A protein surface that mixes oily and charged groups poses a chemical problem: a binder has to cover the nonpolar patches without leaving the neighboring charges cut off from water and unpaired. This site, on a cupin type-2 domain-containing protein from Desulfarculaceae, is such a surface, with phenylalanine, leucine and proline lying among arginines and aspartates. The binder is a nanobody. All structures and outcomes here are computational predictions, and none has been measured by experiment.

Target sequence: MLHKKADQLGFFTAQDGCLLAEVLHPSNDPMAGEISLARACLPPGQSTTPHRLEFLEIYYVLRGRGVLHQDGQAQEVGPESCVYLPPGSRQWIENTGLDDLVFLCVCHPAWRAEGDHPA

Starting nanobody: QVQLVESGGGLVQPGGRLRLSCAASGFTSNINTMQWYRQSPGTERELVAAILLNRDRTDYGDSVKGRFTISRDNAKTTVYLEMNSLKPEDTATYYCSAINLGYDYWGRGTQVTVSS

This is the structural model for those sequences.
């Protein structure tokens, strides 16, 4: 069993501008190399910069309100929202609320910098 | 260790004024939101005032609008609540709160008592 608490992890500013903790990643953890899970936070009024991933991504919103953009489509999101983004999607998310926007990011294959491109 | 420390509470007559302070320390990243809440015995905590530190936007509970003002120092480590025209119904424990990395943090509270 691998057990981790995100509030005990280090957070850093990701290249797209969100505050991020890598909760589960094969490069950091004794796990199969199939997936990664990160916890992301966008303060009020902030957005990520648009990017494309070579892998799929799932957003699961824990707190706050925002708009997730995919290839010209826009979807309002809030707590319990779950959004699947196929590989190659041009994606970005904005915090449209007055609270922190907090969401999980699941990637398959596990996230890597070489597969994360500005768009 | 993360700390929020309130000060400035006390006993004051109706129509009087007080200034509460909340000092934040031990946070490893910029705090984006700081708030004042209050609670009287037997009630739920109610929002008194909030400030979005990155946008300098403020918000107030209806019962305190025009009487209370939230502000901060330029170092972003201390938040104030200026309380004017105090009424007996303002009697409560006042709590400082911060939102950081999507987590809520609370101070221990400071007592404000308004009575003649």
């Amino acid at each position: 069993m691998l057990h981790k608490k995100a509030d005990q992890l280090g957070f850093f500013t990701a290249q797209d501008g969100c505050l991020l903790a890598e909760v589960l990643h094969p490069s950091n953890d004794p796990m199969a190399g199939e997936i990664s899970l990160a916890r992301a936070c966008l303060p009020p009024g902030q957005s990520t910069t648009p990017h494309r991933l070579e892998f799929l991504e799932i957003y699961y919103v824990l707190r706050g309100r925002g708009v997730l953009h995919q290839d010209g489509q826009a979807q309002e999101v809030g707590p319990e929202s779950c959004v699947y983004l196929p590989p190659g999607s041009r994606q970005w998310i904005e915090n449209t609320g007055l609270d922190d926007l907090v969401f999980l990011c699941v990637c398959h294959p596990a996230w890597r910098a070489e597969g994360d491109h500005p768009a | 260790q993360v700390q929020l420390v309130e000060s400035g509470g006390g006993l004051v007559q109706p129509g009087g004024r007080l200034r509460l302070s909340c000092a934040a320390s031990g946070f490893t990243s910029n705090i984006n939101t700081m708030q004042w809440y209050r609670q009287s015995p037997g009630t739920e905590r109610e929002l008194v005032a909030a400030i979005l530190l990155n946008r300098d936007r403020t918000d107030y509970g209806d019962s305190v609008k025009g009487r209370f003002t939230i502000s901060r120092d330029n170092a972003k480590t201390t938040v104030y609540l200026e309380m004017n025209s105090l009424k007996p119904e303002d009697t409560a424990t006042y709590y400082c709160s911060a939102i950081n990395l999507g987590y809520d943090y609370w101070g221990r509270g400071t007592q404000v008592t308004v009575s003649s």

Residues are numbered sequentially along each chain, not by an antibody scheme. Mutations are always in the nanobody, and each variant is compared with the baseline, the best design up to that point.

## Variant 1: T33G + Y103R

T33 in CDR1 only grazes target L98. Y103 in CDR3 lies against target D7, F11 and R39, hydrogen bonding to R39 and to the backbone of D7. By the model, the variant is far less likely to bind, and it has no reliable placement on the target. Losing the tyrosine is the likelier cause, since arginine gives up the ring and brings positive charge near target R39, but the two mutations cannot be separated.

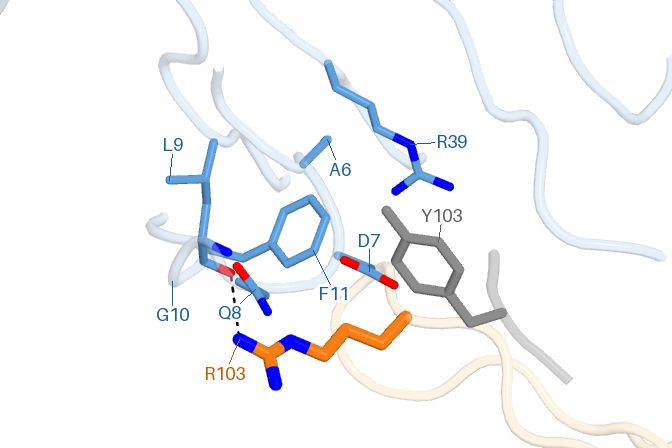
Y103R near target D7, F11 and R39, with the old side chain in gray, the new one in orange and target residues in blue. In every panel, a dashed line is a polar contact in that particular model; the text counts only contacts that most of the models share.

## Variant 2: I99T

I99 in CDR3 rests against target D100. With threonine there, the predicted chance of binding is about the same. T99 keeps that contact, perhaps because it shares isoleucine's branch at the beta carbon, next to the backbone. The baseline retains I99.

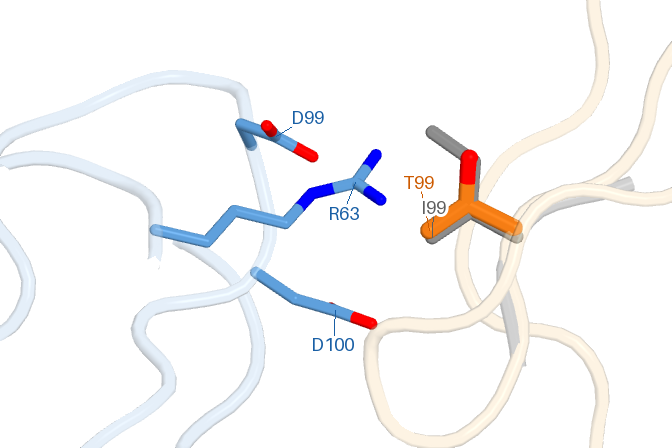
I99T beside target R63, D99 and D100.

## Variant 3: G102T + Y103Q

The backbone of G102 in CDR3 hydrogen bonds to target R63 and D100, while its neighbor Y103 covers target D7, F11 and R39. Binding becomes much less likely in the model, which settles on no dependable complex. Threonine may crowd a close backbone approach, and glutamine lacks tyrosine's flat aromatic face. Either could be responsible.

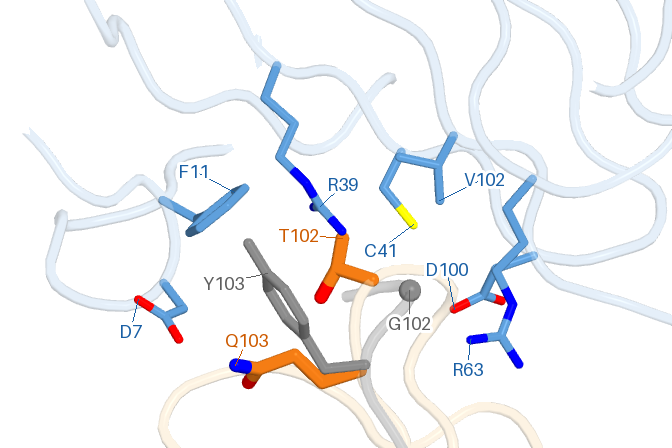
G102T + Y103Q laid onto the baseline pose, near target D7, F11, R39, R63 and D100.

## Variant 4: D104T

D104 in CDR3 forms a salt bridge with target R63. This mutation alone makes the nanobody far less likely to bind, by the model, and its position on the target becomes uncertain. Threonine can hydrogen bond but has no negative charge, so the ion pair appears to be an important anchor.

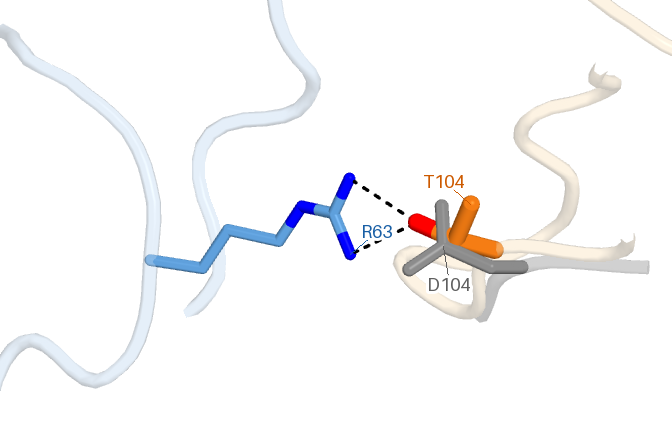
D104T and target R63.

## Variant 5: S29F + T33N

Both positions are in CDR1, where S29 has no lasting contact with the target and T33 just brushes target L98. The model rates this variant more likely to bind. F29 settles against target F11, F12 and L19, and N33 hydrogen bonds to the backbone of target L98. A ring suits that nonpolar patch and an amide suits exposed backbone, so both may help, though their shares are unknown. Both mutations enter the baseline.

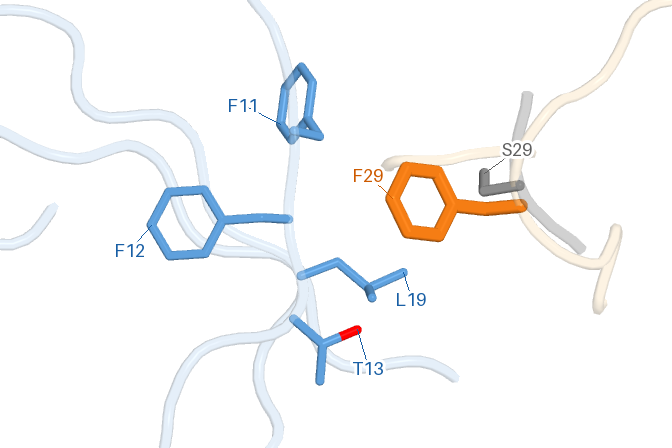
S29F beside target F11, F12, T13 and L19.

## Variant 6: I99L

In the new baseline, I99 lies against target R63 and D100. Its isomer leucine leaves the design less likely to bind, by the model. L99 keeps those partners and also reaches target D99, so the contacts do not explain the decline. Moving the branch farther from the backbone may worsen the fit or alter the shape of CDR3.

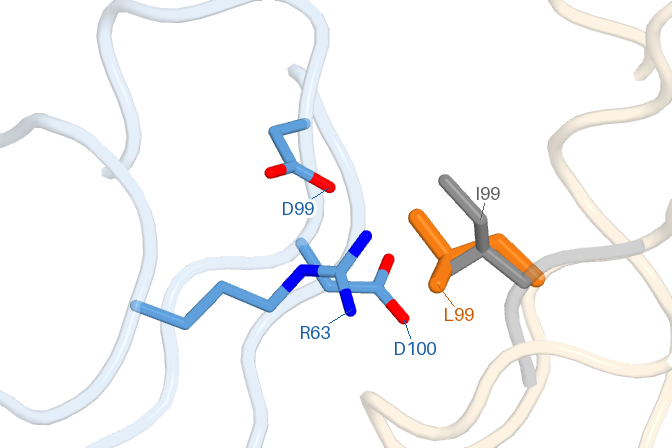
I99L among target R63, D99 and D100.

## Variant 7: L52Y + D104P

L52 in CDR2 touches target P44 and L98, and D104 pairs with target R63. The modeled likelihood of binding falls sharply, and no convincing arrangement of the two proteins emerges. Proline removes the charge and constrains the backbone. Given variant 4, the missing salt bridge could be explanation enough, which leaves the effect of Y52 unresolved.

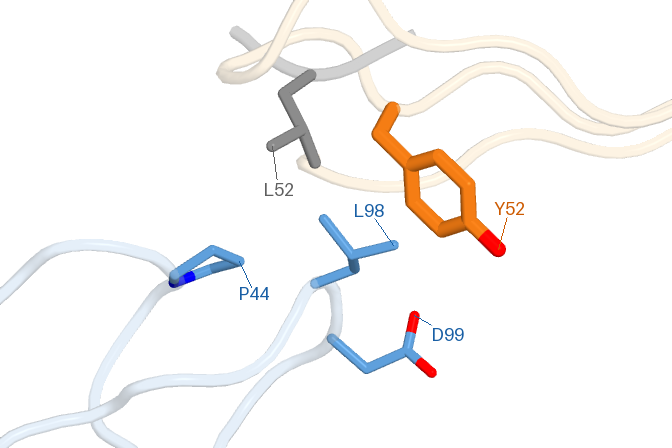
L52Y near target P44, L98 and D99.

## Variant 8: Y103Q

Glutamine now comes alone, replacing the tyrosine that contacts target D7, F11 and R39. The variant is much less likely to bind, according to the model, and cannot be placed reliably. A flexible amide apparently cannot stand in for a ring carrying a hydroxyl. This mutation could account for variant 3 without any harm from G102T.

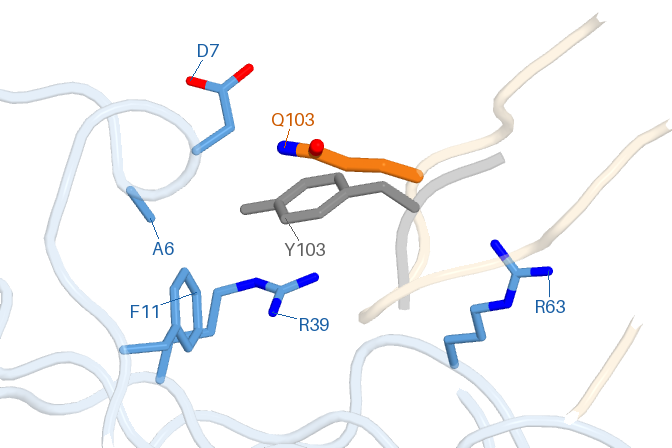
Y103Q laid onto the baseline pose, near target D7, F11 and R39.

## Variant 9: N32S + Y103K

N32 in CDR1 sits against target P43, and Y103 makes its hydrogen bonds to target R39 and the D7 backbone. Predicted binding is far less likely, with no trustworthy complex to inspect. Lysine might seem a partner for target D7, but it lacks the ring and would also lie near the positive R39. Because losing Y103 is already so costly, little can be learned about N32S.

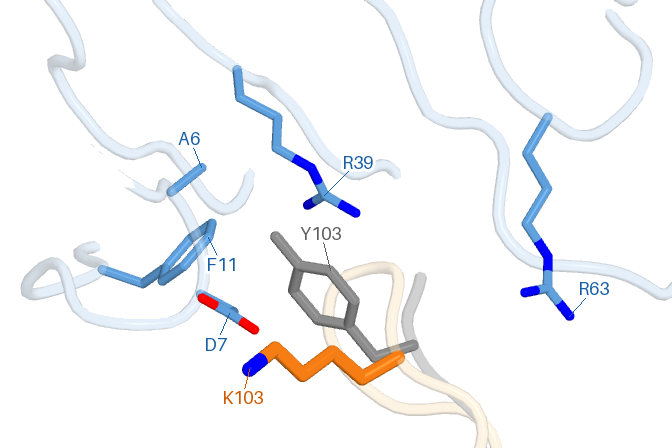
Y103K laid onto the baseline pose, near target D7, F11, R39 and R63.

## Variant 10: Y103H

Histidine offers another aromatic, polar side chain in place of the tyrosine lying against target D7, F11 and R39. By the model, it makes binding far less likely, and the nanobody again finds no well-defined position. The smaller ring probably cannot both cover F11 and reach the hydrogen-bond partners. Every replacement tried here lacks tyrosine's combination of breadth and reach.

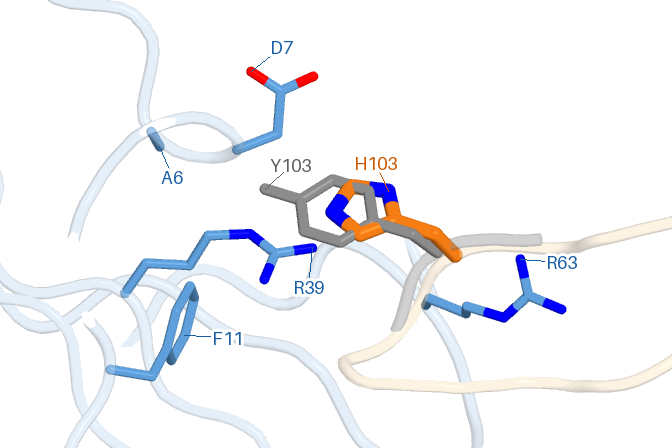
Y103H near target A6, D7, F11 and R39.

## Variant 11: L52V

L52 in CDR2 contacts the nonpolar target residues P44 and L98. Shortening it to valine gives a design that is more likely to bind, by the model. V52 keeps both partners, and nanobody R55 regains a contact with target G45 that it had in the starting design. The smaller side chain may let CDR2 sit more closely against this loop. V52 joins F29 and N33 in the baseline.

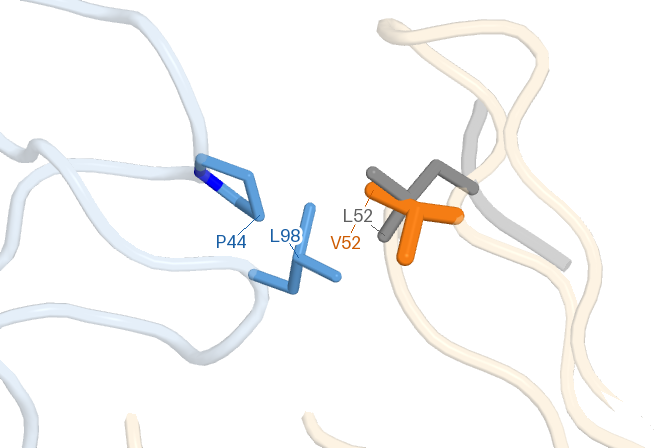
L52V with target P44 and L98.

## Variant 12: N33H + V52Y

N33 hydrogen bonds to the backbone of target L98, and V52 touches target P44 and L98. The pair of mutations leaves the nanobody much less likely to bind in the model. H33 loses the hydrogen bond and only skims L98, Y52 keeps L98 but loses P44, and nanobody R55 comes away from target G45. Two rings may be too bulky for this area, although neither is tested alone.

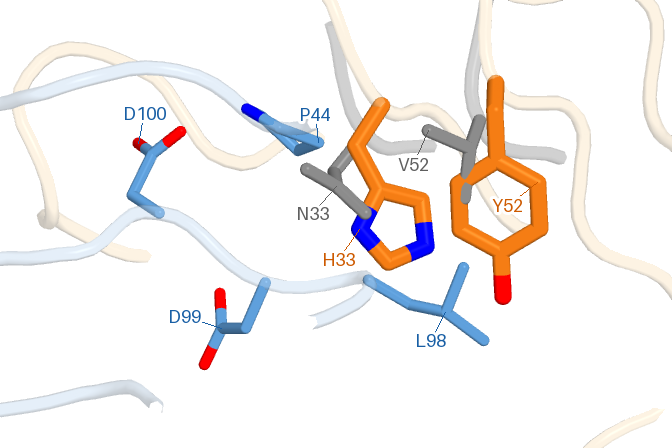
N33H + V52Y near target P44, L98, D99 and D100.

## Variant 13: R55S

R55 in CDR2 lies along target P44 and G45. The model finds the serine variant less likely to bind. S55 makes no persistent contact, and nanobody N54 loses its hydrogen bond to the P44 backbone. Nanobody R57 gains one to the backbone of target G97, but that does not make up the difference. With no salt bridge involved, R55 probably contributes through its length, covering the loop and steadying N54.

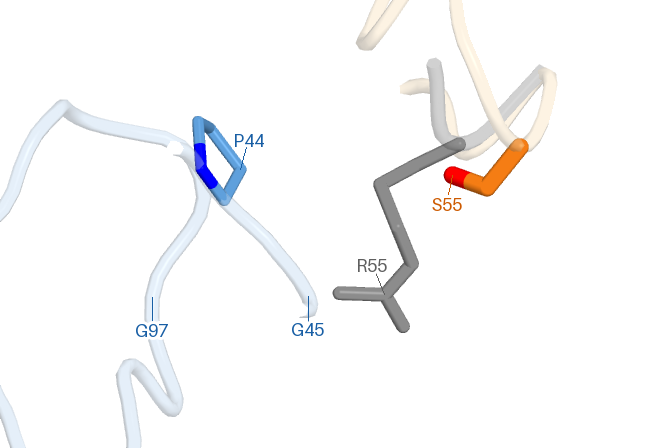
R55S near target P44, G45 and G97.

## Variant 14: F29L + R57L

In this baseline F29 covers target F11 and L19, and R57 in CDR2 rests on target L98. With leucine at both positions, the predicted chance of binding drops steeply. L29 retains L19 but loses F11, while L57 scarcely reaches L98. Nonpolar character alone seems insufficient when the side chain falls short of its partner, though the loss cannot be divided between the two mutations.

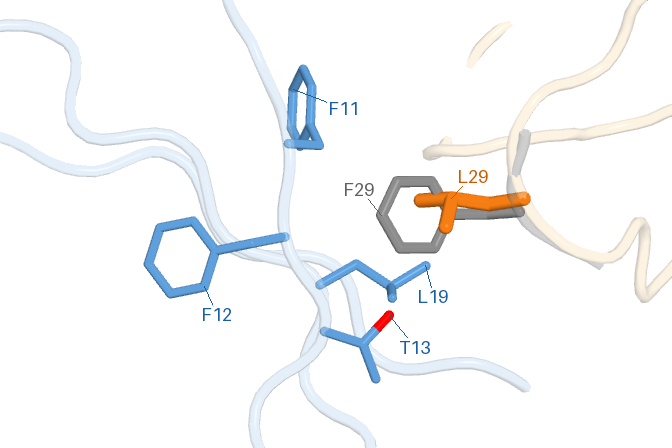
F29L beside target F11, F12, T13 and L19.

## Variant 15: I99L

This mutation returns on the baseline that carries V52, where I99 still contacts target R63 and D100. Once more, the model makes it less likely to bind. L99 touches only R63, nanobody G102 loses its backbone hydrogen bond to R63, and nanobody R55 leaves target G45. Since threonine is tolerated and leucine costs something in both backgrounds, beta branching may matter more here than hydrophobicity.

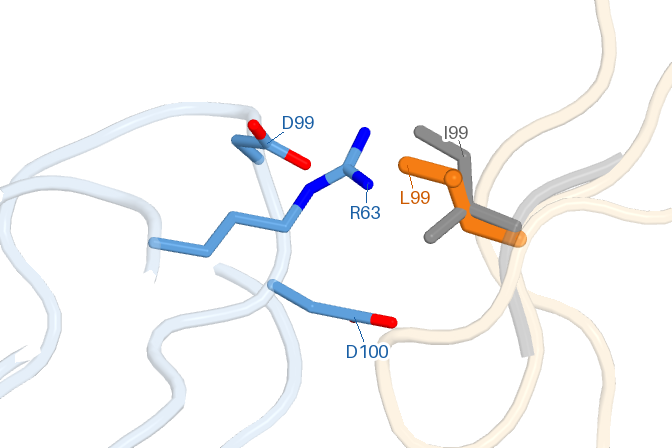
I99L near target R63, D99 and D100.

## Variant 16: N33K + I99N

N33 bonds to the backbone of target L98, and I99 leans on target R63 and D100. This variant is less likely to bind, by the model. K33 trades the hydrogen bond for a salt bridge with target D99, and nanobody N32 gains contact with target P44, but N99 only grazes R63 and D100. The new ion pair may not repay what is lost, or its benefit may be hidden by asparagine, which also lacks the beta branch.

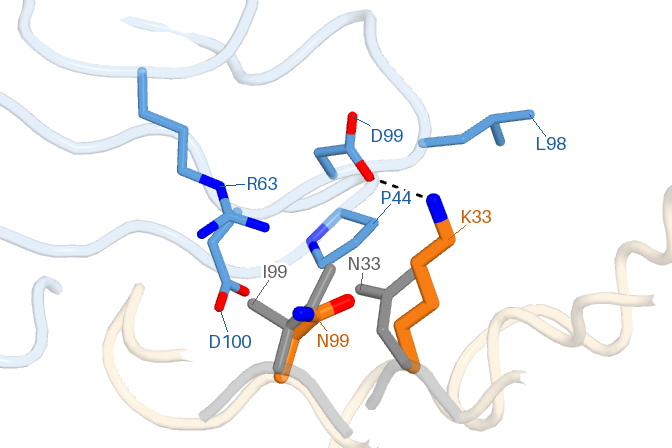
N33K + I99N near target P44, R63, L98, D99 and D100.

## Variant 17: G102Y

G102 meets target R63 and D100 through backbone hydrogen bonds. Tyrosine makes binding far less likely in the model, and no credible pose remains. Glycine probably allows a close approach or a backbone bend that a side chain would hinder. This fits variant 3 as well, although only the large tyrosine is tested alone.

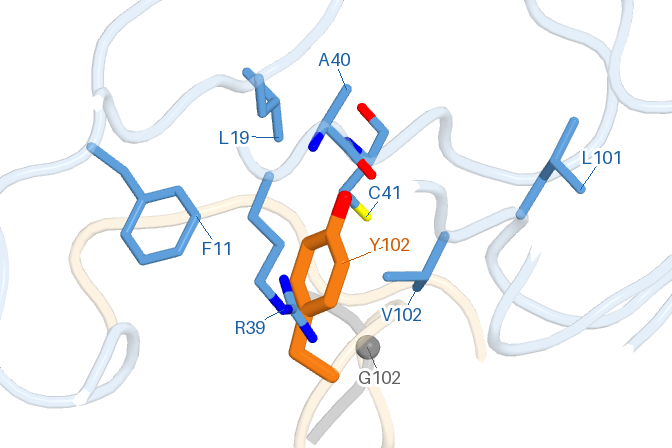
G102Y laid onto the baseline pose, near target F11, L19, R39, C41 and V102.

## Variant 18: N54E

N54 in CDR2 hydrogen bonds to the backbone of target P44. Glutamate lowers the modeled likelihood of binding. E54 makes only glancing contact with P44, and nanobody R55 loses target G45. Proline's backbone offers a carbonyl but no NH, so it needs a donor, which asparagine's amide supplies and a charged glutamate cannot.

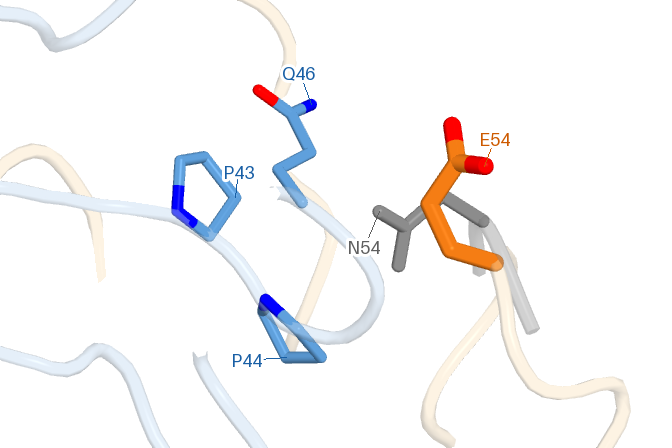
N54E near target P43, P44 and Q46.

## What this target wants

The best design overall is variant 11, which carries S29F + T33N + L52V. By the model, it is far more likely to bind than the starting nanobody, and its interface is predicted with confidence.

Final nanobody: QVQLVESGGGLVQPGGRLRLSCAASGFTFNINNMQWYRQSPGTERELVAAIVLNRDRTDYGDSVKGRFTISRDNAKTTVYLEMNSLKPEDTATYYCSAINLGYDYWGRGTQVTVSS

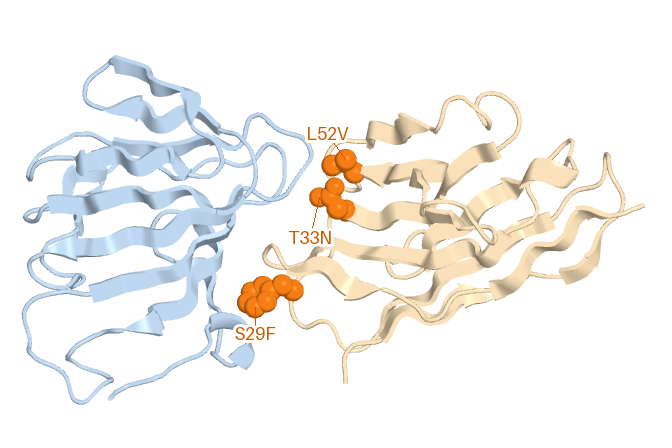
The whole final complex, with the target in pale blue, the nanobody in pale orange and the side chains that differ from the start as orange spheres.

The predictions favor keeping the CDR3 core intact: glycine at 102 for a close backbone approach to target R63 and D100, tyrosine at 103 against target D7, F11 and R39, and aspartate at 104 to pair with target R63. Nanobody L101 covers target F11 and L19 and makes a backbone hydrogen bond to R39, but is never varied. Position 99 appears to prefer a beta-branched residue, isoleucine or threonine.

Around that core, the models favor phenylalanine at 29 over target F11 and L19, together with asparagine at 33 for the backbone of target L98, though the evidence for both comes from paired mutations. In CDR2 they favor a compact valine at 52 against target P44 and L98, a hydrogen-bond donor at 54 for the P44 backbone, and a long side chain at 55 along P44 and G45. Arginine at 57 is worth keeping on target L98, with less certainty.

The predictions argue most strongly against replacing Y103, removing the charge at 104 or adding bulk at 102. They also disfavor leucine at 99, serine at 55, glutamate at 54, and rings at 33 and 52 together.